# Swapping residues in a nanobody against a DUF2835 family protein

The target is a DUF2835 family protein from Piscirickettsia.

Target sequence: MPTTRFYLNLSYEQVMRYYQGQAEIVYVQDIYGRRVQFPANLLRQLVNRQGVYGLFEIEYSVDGKCIAVKKITP

Starting nanobody binder, numbered sequentially: QVQLVESGGGLVQVGGSLRLSCVVSGSSFSSNEIGWYRQAPGKRREMVADILNEGVLFYAGSVKGRFTISRDNAKKTSYLQMNNVKPEDTGVYYCRLSDKKEYWGQGTQVTVSS

Backbone model:
């Protein structure tokens, strides 16, 4: 599956806590109800002053590595 | 008053499994962040796993693929399933709940023997 979408609702403080805690893996449920995982440092690419909010799309390679991420603009 | 009581700690052999429980009282529990932290002798307390809002899960790299955090909202209980344990997993495991402020249990000792 080359892409999937998921919602995030994380405050800036929540994101920063996990960098300080050396978190490596994040699990979320995608819009199809499947559990997906991605590297915690991806949140760094997505975070702004308010945190990480909204619908996001991730593209994976065949071996499961994230190759692209973007926020889905309403 | 919020109380967190950990149980399930003890002695386990390298490669073995152990399941920790954290029972919470005095909180609605259902929407609160809950997680597990650990502290080995002479080291700082480190995050092991956390459950955030809407089921978002965080894991430390050191436990990747070996530990699983879960929760049972009806029992107001969080679980940490520890599989394929290593000597480095030895320490005191603390339950943490975020309910307007941080609450911690007293901890449960896990000792991994070779």
């Amino acid at each position: 599956m080359p892409t999937t979408r998921f919602y995030l609702n994380l405050s800036y403080e929540q994101v920063m806590r996990y960098y300080q805690g050396q978190a490596e893996i994040v699990y979320v449920q995608d819009i199809y109800g499947r559990r997906v995982q991605f590297p915690a440092n991806l949140l760094r690419q997505l975070v702004n002053r308010q945190g990480v909010y909204g619908l996001f799309e991730i593209e994976y390679s065949v071996d499961g590595k994230c190759i692209a991420v973007k926020k889905i603009t309403p | 008053q919020v109380q967190l009581v950990e149980s399930g700690g003890g002695l386990v052999q390298v490669g073995g499994s152990l399941r920790l429980s954290c029972v919470v009282s005095g909180s609605s529990f259902s929407s609160n962040e809950i997680g597990w932290y650990r502290q080995a002798p002479g080291k700082r307390r480190e995050m092991v796993a956390d459950i955030l809002n809407e089921g978002v899960l965080f894991y430390a790299g050191s436990v990747k693929g070996r530990f699983t955090i879960s929760r049972d909202n009806a029992k107001k209980t969080s679980y940490l399933q520890m599989n394929n344990v290593k000597p480095e997993d030895t320490g005191v495991y603390y339950c943490r709940l975020s309910d307007k402020k941080e609450y911690w249990g007293q901890g449960t000792q896990v000792t991994v023997s070779s």

Every structure and outcome here is a computed prediction, not a measurement.

## 1. Positions 31 and 59

Does predicted binding survive swapping the binder's serine 31 to threonine and tyrosine 59 to phenylalanine? Ser31 has no lasting target contact. Tyr59 pairs its backbone with the target's Glu24 and Ile25 and rests against Tyr27.

Yes, it is predicted to stay intact, so the starting design remains the incumbent, the best so far. Thr31 stays clear and Phe59 keeps the same contacts, suggesting that the tyrosine hydroxyl is dispensable.

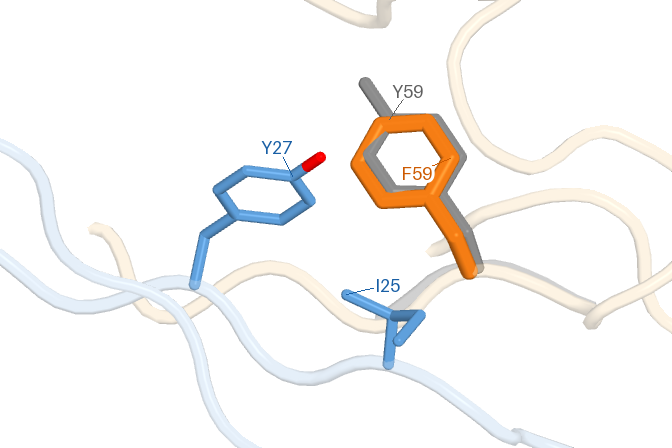
Tyrosine 59 to phenylalanine beside target Ile25 and Tyr27, with the old side chain gray, the new one orange and target residues blue. Each close-up shows one of several predicted models, with close polar atoms joined by dashes; the description keeps to bonds found in a majority of the models.

## 2. Position 58

Does swapping phenylalanine 58 to glycine make the modelled association less stable? This CDR2 ring nestles among the target's Tyr18, Ala23, Val26 and Leu43.

Yes, predicted stability falls, and the incumbent stays. Gly58 offers only a backbone hydrogen bond to target Tyr18, while the binder's Asp50 loses its bond to that residue. Removing the ring probably leaves a hydrophobic patch uncovered.

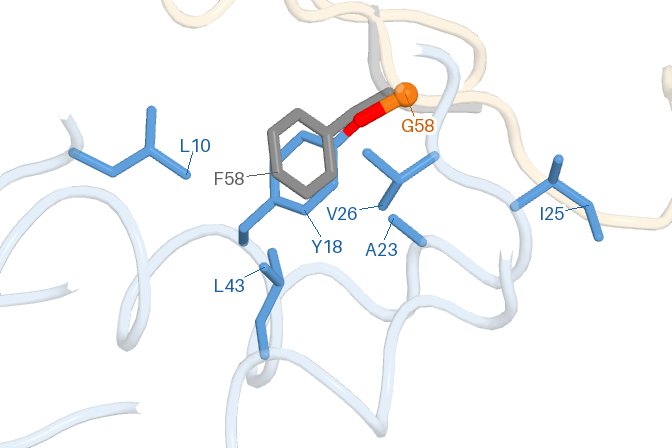
Phenylalanine 58 to glycine, with target Tyr18, Ala23, Val26 and Leu43.

## 3. Position 52

Would you expect swapping leucine 52 to valine to help the binder engage? Leu52, in CDR2, lies against the target's Gln14 and Tyr18.

No, predicted engagement seems unaffected, and the swap is not kept. Val52 touches target Leu10 instead, plausibly trading one nonpolar contact for another of similar worth.

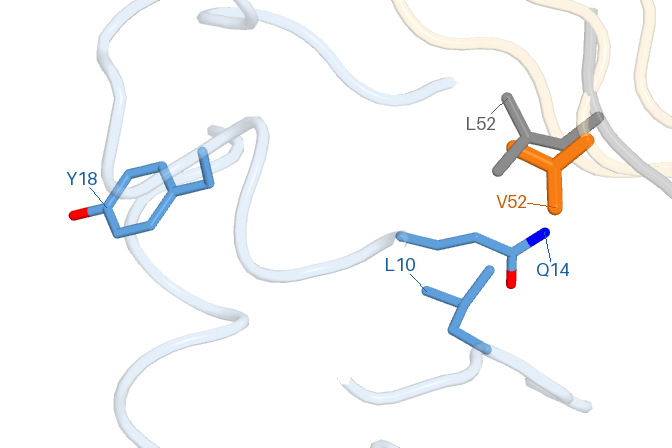
Leucine 52 to valine, with target Leu10, Gln14 and Tyr18.

## 4. Positions 59 and 100

Can you tell whether swapping tyrosine 59 to phenylalanine and lysine 100 to serine damages the interface? Tyr59 runs along the target's Glu24, Ile25 and Tyr27. Lys100, in CDR3, has no persistent partner.

Predicted binding likely holds, leaving the incumbent in place. Phe59 again preserves the contacts, and Ser100 makes none. The binder's Asn53 loses its hydrogen bond to the backbone of target Asn9, but its Glu33 gains one to target Tyr18, perhaps compensating.

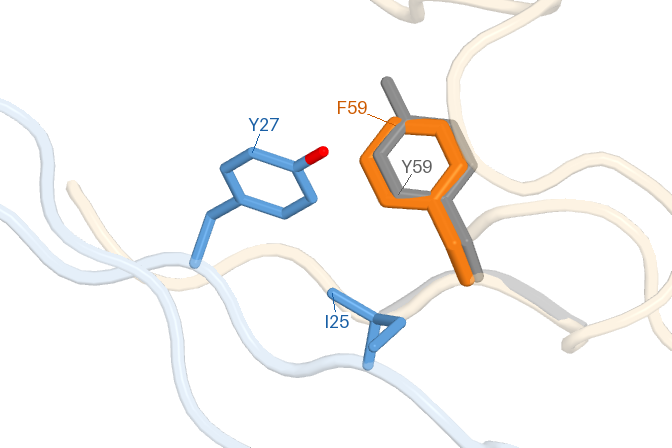
Tyrosine 59 to phenylalanine, with target Ile25 and Tyr27.

## 5. Positions 57 and 58

Does predicted binding survive swapping leucine 57 to isoleucine and phenylalanine 58 to isoleucine? Leu57 leans on the target's Tyr27 and pairs with its backbone. Phe58 covers the patch around target Tyr18.

Yes, and it is predicted to improve, making this mutant the incumbent. Ile57 keeps the backbone bond without the side-chain contact, and Ile58 reaches target Tyr18, Ala23 and Val26, though not Leu43. Isoleucine favors an extended backbone, which may steady this stretch against the target's strand. Neither swap can be credited alone.

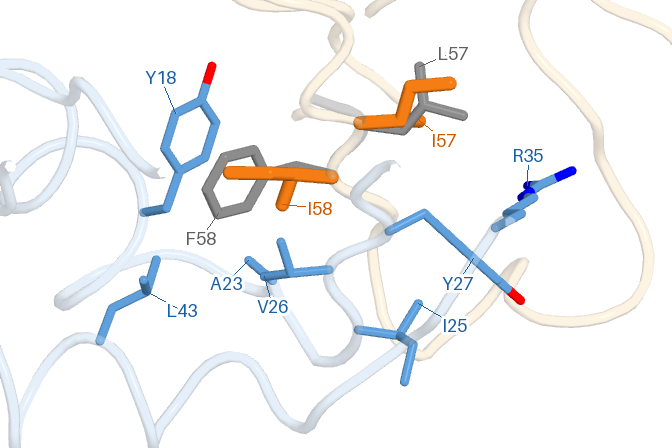
Leucine 57 and phenylalanine 58 to isoleucine, with target Tyr18, Ala23, Val26, Tyr27 and Leu43.

## 6. Positions 52 and 55

Does swapping leucine 52 to isoleucine and glycine 55 to aspartate make the modelled association less stable? Leu52 now touches the target's Leu10 and Tyr18, while Gly55 only grazes target Tyr27.

Yes, the association is predicted to be less stable, so both swaps are dropped. Ile52 keeps the same partners and Asp55 meets target Gln29, but the binder's Met47, Asn53 and Ala60 lose contacts. The fit may have shifted, and either swap could be responsible.

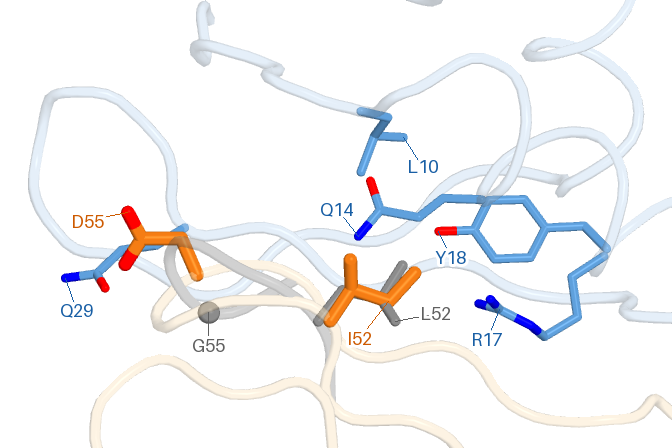
Leucine 52 to isoleucine and glycine 55 to aspartate, with target Leu10, Tyr18 and Gln29.

## 7. Positions 57 and 59

Would you expect swapping isoleucine 57 to glycine and tyrosine 59 to alanine to help engagement? Both pair their backbones with the target's strand, and Tyr59 also covers target Ile25 and Tyr27.

No, the prediction is that it hinders engagement, and the incumbent stands. The backbone bonds persist, but Ala59 misses target Ile25, and the binder's Lys64 loses a salt bridge to target Glu24. Less buried surface and a floppier strand are plausible costs.

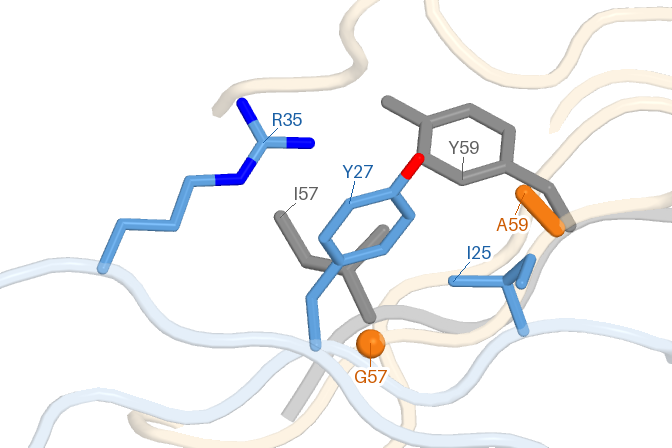
Isoleucine 57 to glycine and tyrosine 59 to alanine, with target Ile25 and Tyr27.

## 8. Positions 52 and 58

Would swapping leucine 52 to isoleucine and isoleucine 58 to valine damage the interface? Both touch the target's Tyr18, with Leu52 also reaching Leu10, and Ile58 reaching Ala23 and Val26.

Yes, predicted binding likely suffers, and neither swap is kept. Both new residues retain those partners. The smaller valine may fill the patch less well, but its effect cannot be separated from that of Ile52.

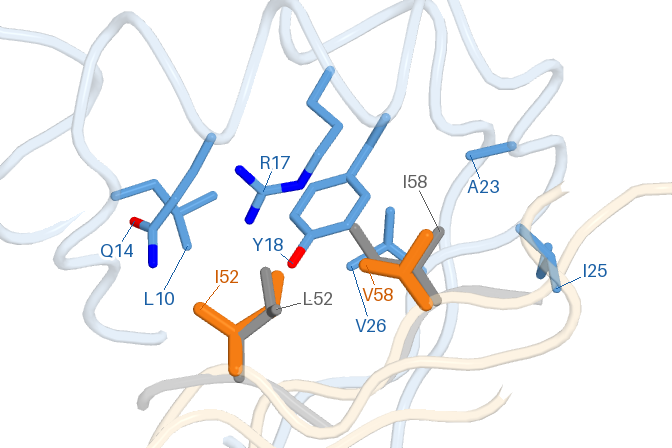
Leucine 52 to isoleucine and isoleucine 58 to valine, with target Leu10, Tyr18, Ala23 and Val26.

## 9. Positions 55 and 58

Does predicted binding survive swapping glycine 55 to tyrosine and isoleucine 58 to leucine? Gly55 skims the target's Tyr27, and Ile58 sits among target Tyr18, Ala23 and Val26.

No, it is predicted to weaken sharply, so the incumbent stays. Leu58 keeps those neighbors, while Tyr55 lands against target Asn9. A bulky ring might distort the CDR2 turn, but the contacts do not explain so large a loss or show which swap causes it.

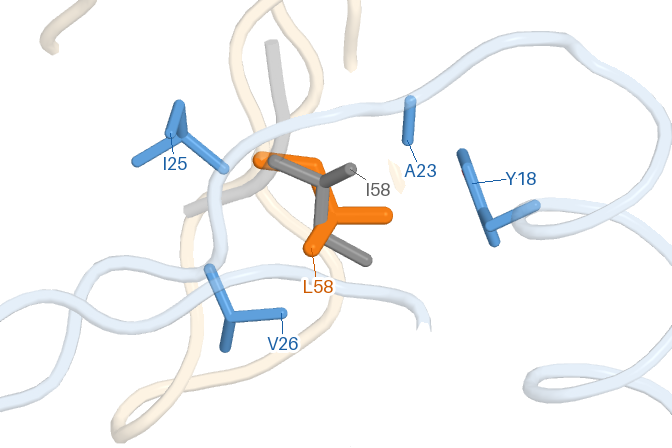
Isoleucine 58 to leucine, with target Tyr18, Ala23 and Val26.

## 10. Position 52

Does swapping leucine 52 to isoleucine, by itself, make the modelled association less stable? Leu52 contacts the target's Leu10 and Tyr18.

Yes, predicted stability drops, and the swap is discarded. Ile52 has the same partners, yet binder Met47 leaves target Tyr18, binder Asn53 leaves Gln14, and binder Ala60 leaves Gln22. Isoleucine's particular shape seems to fit poorly, which could also account for the losses in mutants 6 and 8.

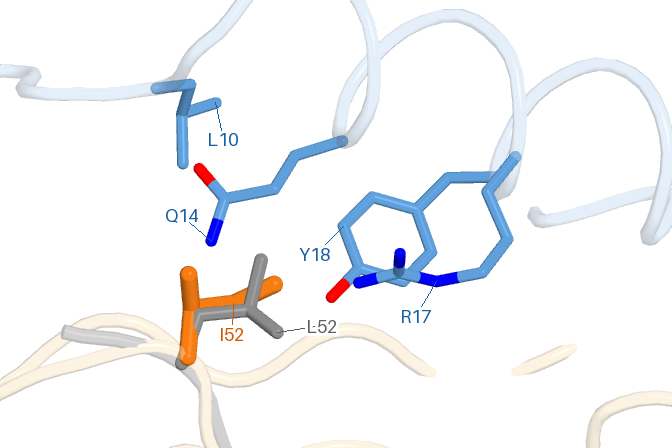
Leucine 52 to isoleucine, with target Leu10, Gln14, Arg17 and Tyr18.

## 11. Position 54

Would you expect swapping glutamate 54 to alanine to help engagement? This CDR2 residue merely brushes the target's Asn9.

No, predicted engagement is about the same, and the incumbent remains. Ala54 makes no lasting contact, so the glutamate probably contributes little.

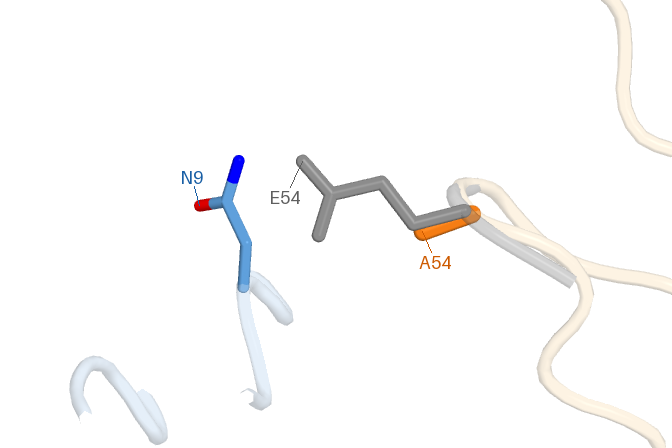
Glutamate 54 to alanine, with target Asn9.

## 12. Positions 50 and 58

Can you tell whether swapping aspartate 50 to asparagine and isoleucine 58 to asparagine damages the interface? Asp50 lies against the target's Tyr18 and hydrogen-bonds to it. Ile58 covers target Tyr18, Ala23 and Val26.

Predicted binding likely suffers severely, and the mutant is set aside. It cannot be placed reliably on the target, so its contacts are unknown. Removing a negative charge near target Arg17 and putting a polar amide into a hydrophobic patch could each be costly.

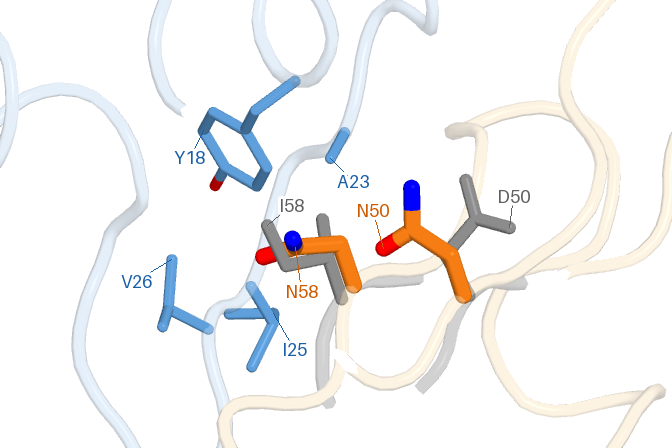
Aspartate 50 and isoleucine 58 to asparagine, with target Tyr18, Ala23 and Val26.

## 13. Position 53

Does predicted binding survive swapping asparagine 53 to lysine? Asn53, in CDR2, hydrogen-bonds to the target's Gln14 and the backbone of its Asn9.

No, it is predicted to weaken, and Asn53 stays. Lys53 hardly reaches target Asn9, and the salt bridge to target Arg17 passes from the binder's Glu33 to its Glu102. A long, positive side chain seems a poor substitute for the compact amide.

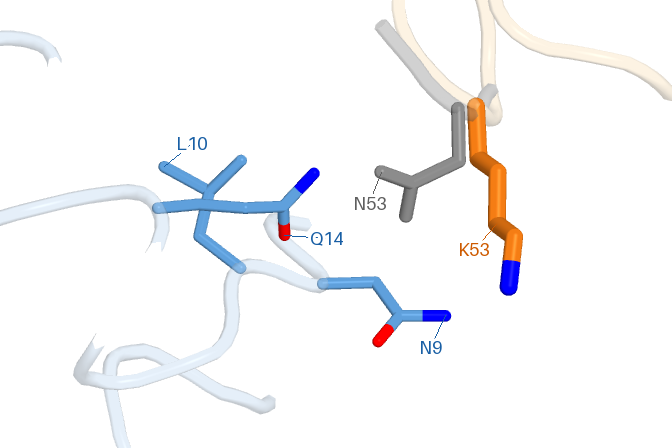
Asparagine 53 to lysine, with target Asn9, Leu10 and Gln14.

## 14. Positions 57 and 59

Does swapping isoleucine 57 to tyrosine and tyrosine 59 to methionine make the modelled association less stable? Ile57 pairs with the backbone of target Tyr27. Tyr59 pairs further along the strand and covers target Ile25 and Tyr27.

Yes, it is predicted to be less stable, and the incumbent holds. Tyr57 adds contact with target Tyr27 and a hydrogen bond to Arg35, but Met59 misses target Ile25. Losing the ring at 59 may outweigh the gains, although the swaps are not separated.

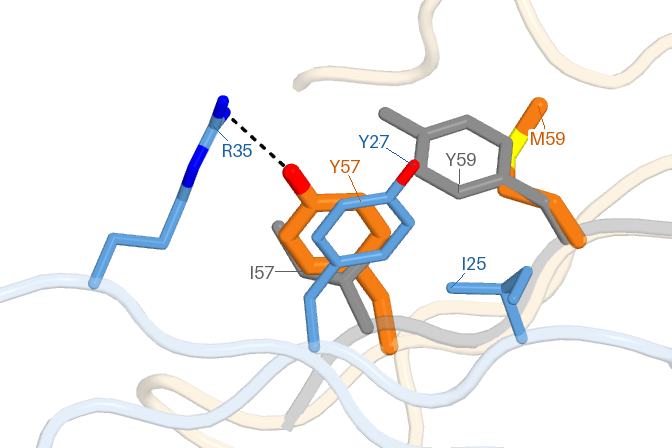
Isoleucine 57 to tyrosine and tyrosine 59 to methionine, with target Ile25, Tyr27 and Arg35.

## 15. Positions 52 and 59

Would you expect swapping leucine 52 to valine and tyrosine 59 to phenylalanine to help engagement? Leu52 touches the target's Leu10 and Tyr18, and the Tyr59 ring touches its Ile25 and Tyr27.

Yes, the prediction is that it helps, and this mutant becomes the incumbent. Both residues keep their partners, while the binder's Gly55 gains a backbone bond to target Gln29, possibly extending the strand pairing. Neither swap brought a gain in earlier mutants, so the benefit may depend on combining them or on the isoleucines at 57 and 58.

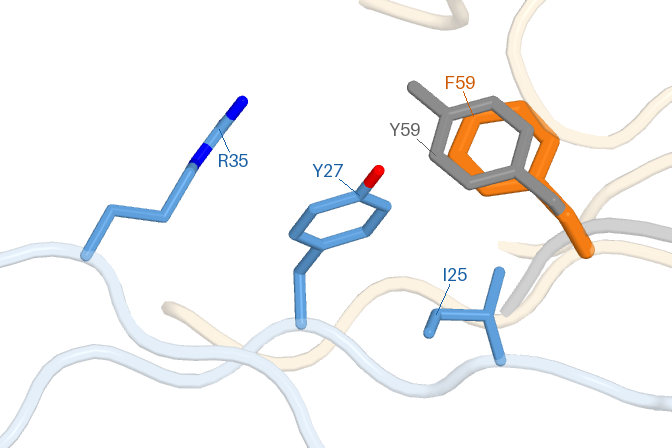
Tyrosine 59 to phenylalanine, with target Ile25, Tyr27 and Arg35.

## 16. Positions 33 and 56

Would swapping glutamate 33 to tyrosine and valine 56 to glycine damage the interface? Glu33, in CDR1, forms a salt bridge with the target's Arg17 and hydrogen-bonds to its Gln14 and Tyr18. Val56 rests on target Val28.

Yes, predicted binding likely suffers badly, and the incumbent stays. No dependable arrangement of the complex emerges. The mutant gives up both a charge partner and a hydrophobic side chain, and either could matter.

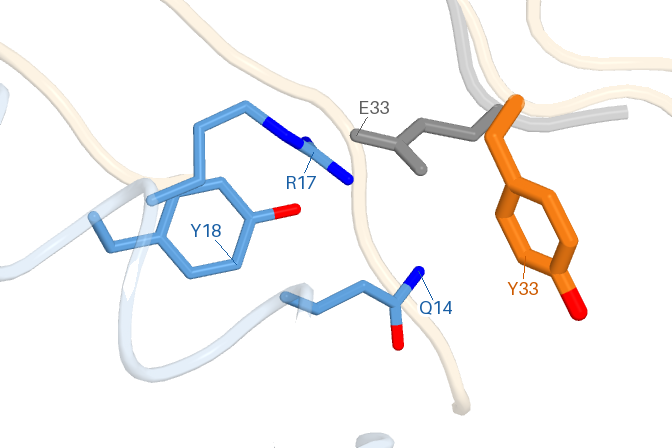
Glutamate 33 to tyrosine, overlaid on the incumbent's pose, with target Gln14, Arg17 and Tyr18.

## 17. Positions 57 and 59

Does predicted binding survive swapping isoleucine 57 to phenylalanine and phenylalanine 59 to valine? Both pair with the target's strand, and Phe59 spans target Ile25 and Tyr27.

No, it is predicted to weaken, so neither swap is kept. Phe57 gains contact with target Tyr27, but Val59 falls short of target Ile25, as alanine and methionine did. This suggests that 59 needs a ring, though each of these mutants also replaces Ile57.

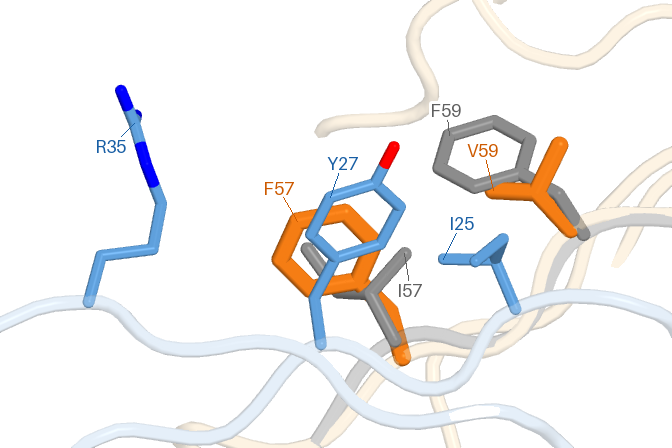
Isoleucine 57 to phenylalanine and phenylalanine 59 to valine, with target Ile25 and Tyr27.

## 18. Position 55

Does swapping glycine 55 to aspartate make the modelled association less stable? Gly55 now shares a backbone hydrogen bond with the target's Gln29.

No, the association is predicted to become more stable, and this mutant takes over as incumbent. Asp55 hydrogen-bonds through its backbone to target Arg35. Aspartate suits tight turns, and its charge may complement that arginine, although no salt bridge appears. The loss in mutant 6 therefore plausibly came from Ile52.

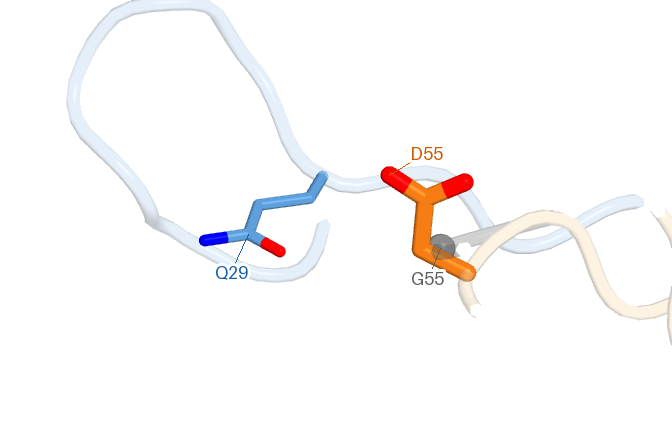
Glycine 55 to aspartate, with target Gln29.

## What this target wants from a binder

The best design carries Val52, Asp55, Ile57, Ile58 and Phe59. It is predicted to bind far better than the starting nanobody, with a confidently modelled interface.

Final sequence: QVQLVESGGGLVQVGGSLRLSCVVSGSSFSSNEIGWYRQAPGKRREMVADIVNEDVIIFAGSVKGRFTISRDNAKKTSYLQMNNVKPEDTGVYYCRLSDKKEYWGQGTQVTVSS

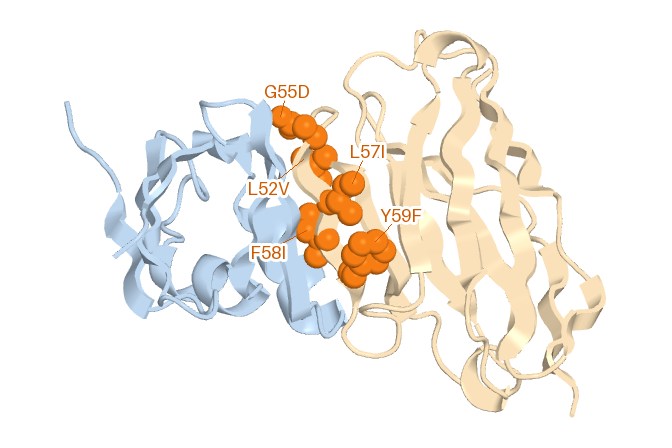
The final complex, with the target pale blue, the binder pale orange and side chains that differ from the start as orange spheres.

The predictions favor a CDR2 strand whose backbone, at binder positions 57 and 59, pairs with the target's Glu24, Ile25 and Tyr27. They favor isoleucine at 57, a hydrophobic residue such as isoleucine at 58 against target Tyr18 and Val26, and an aromatic ring at 59 across target Ile25 and Tyr27. Around this core, the binder's Val52, Val56 and Met47 cover target Leu10, Val28 and Tyr18, respectively.

For polar contacts, the predictions favor keeping the binder's acidic Glu33 and Asp50, which both form salt bridges with target Arg17 in the final model. Binder Asn53 bonds to the backbone of target Asn9, Asp55 sits by target Arg35, and Lys64 pairs with target Glu24. Binder positions 31, 54 and 100 appear tolerant of the swaps tried.

The clearest things to avoid, as predicted from single swaps in the binder, are glycine at 58, isoleucine at 52 and lysine at 53. Paired swaps also caution against losing either acid, shrinking Val56, removing the ring at 59, making 58 polar, or combining tyrosine at 55 with leucine at 58.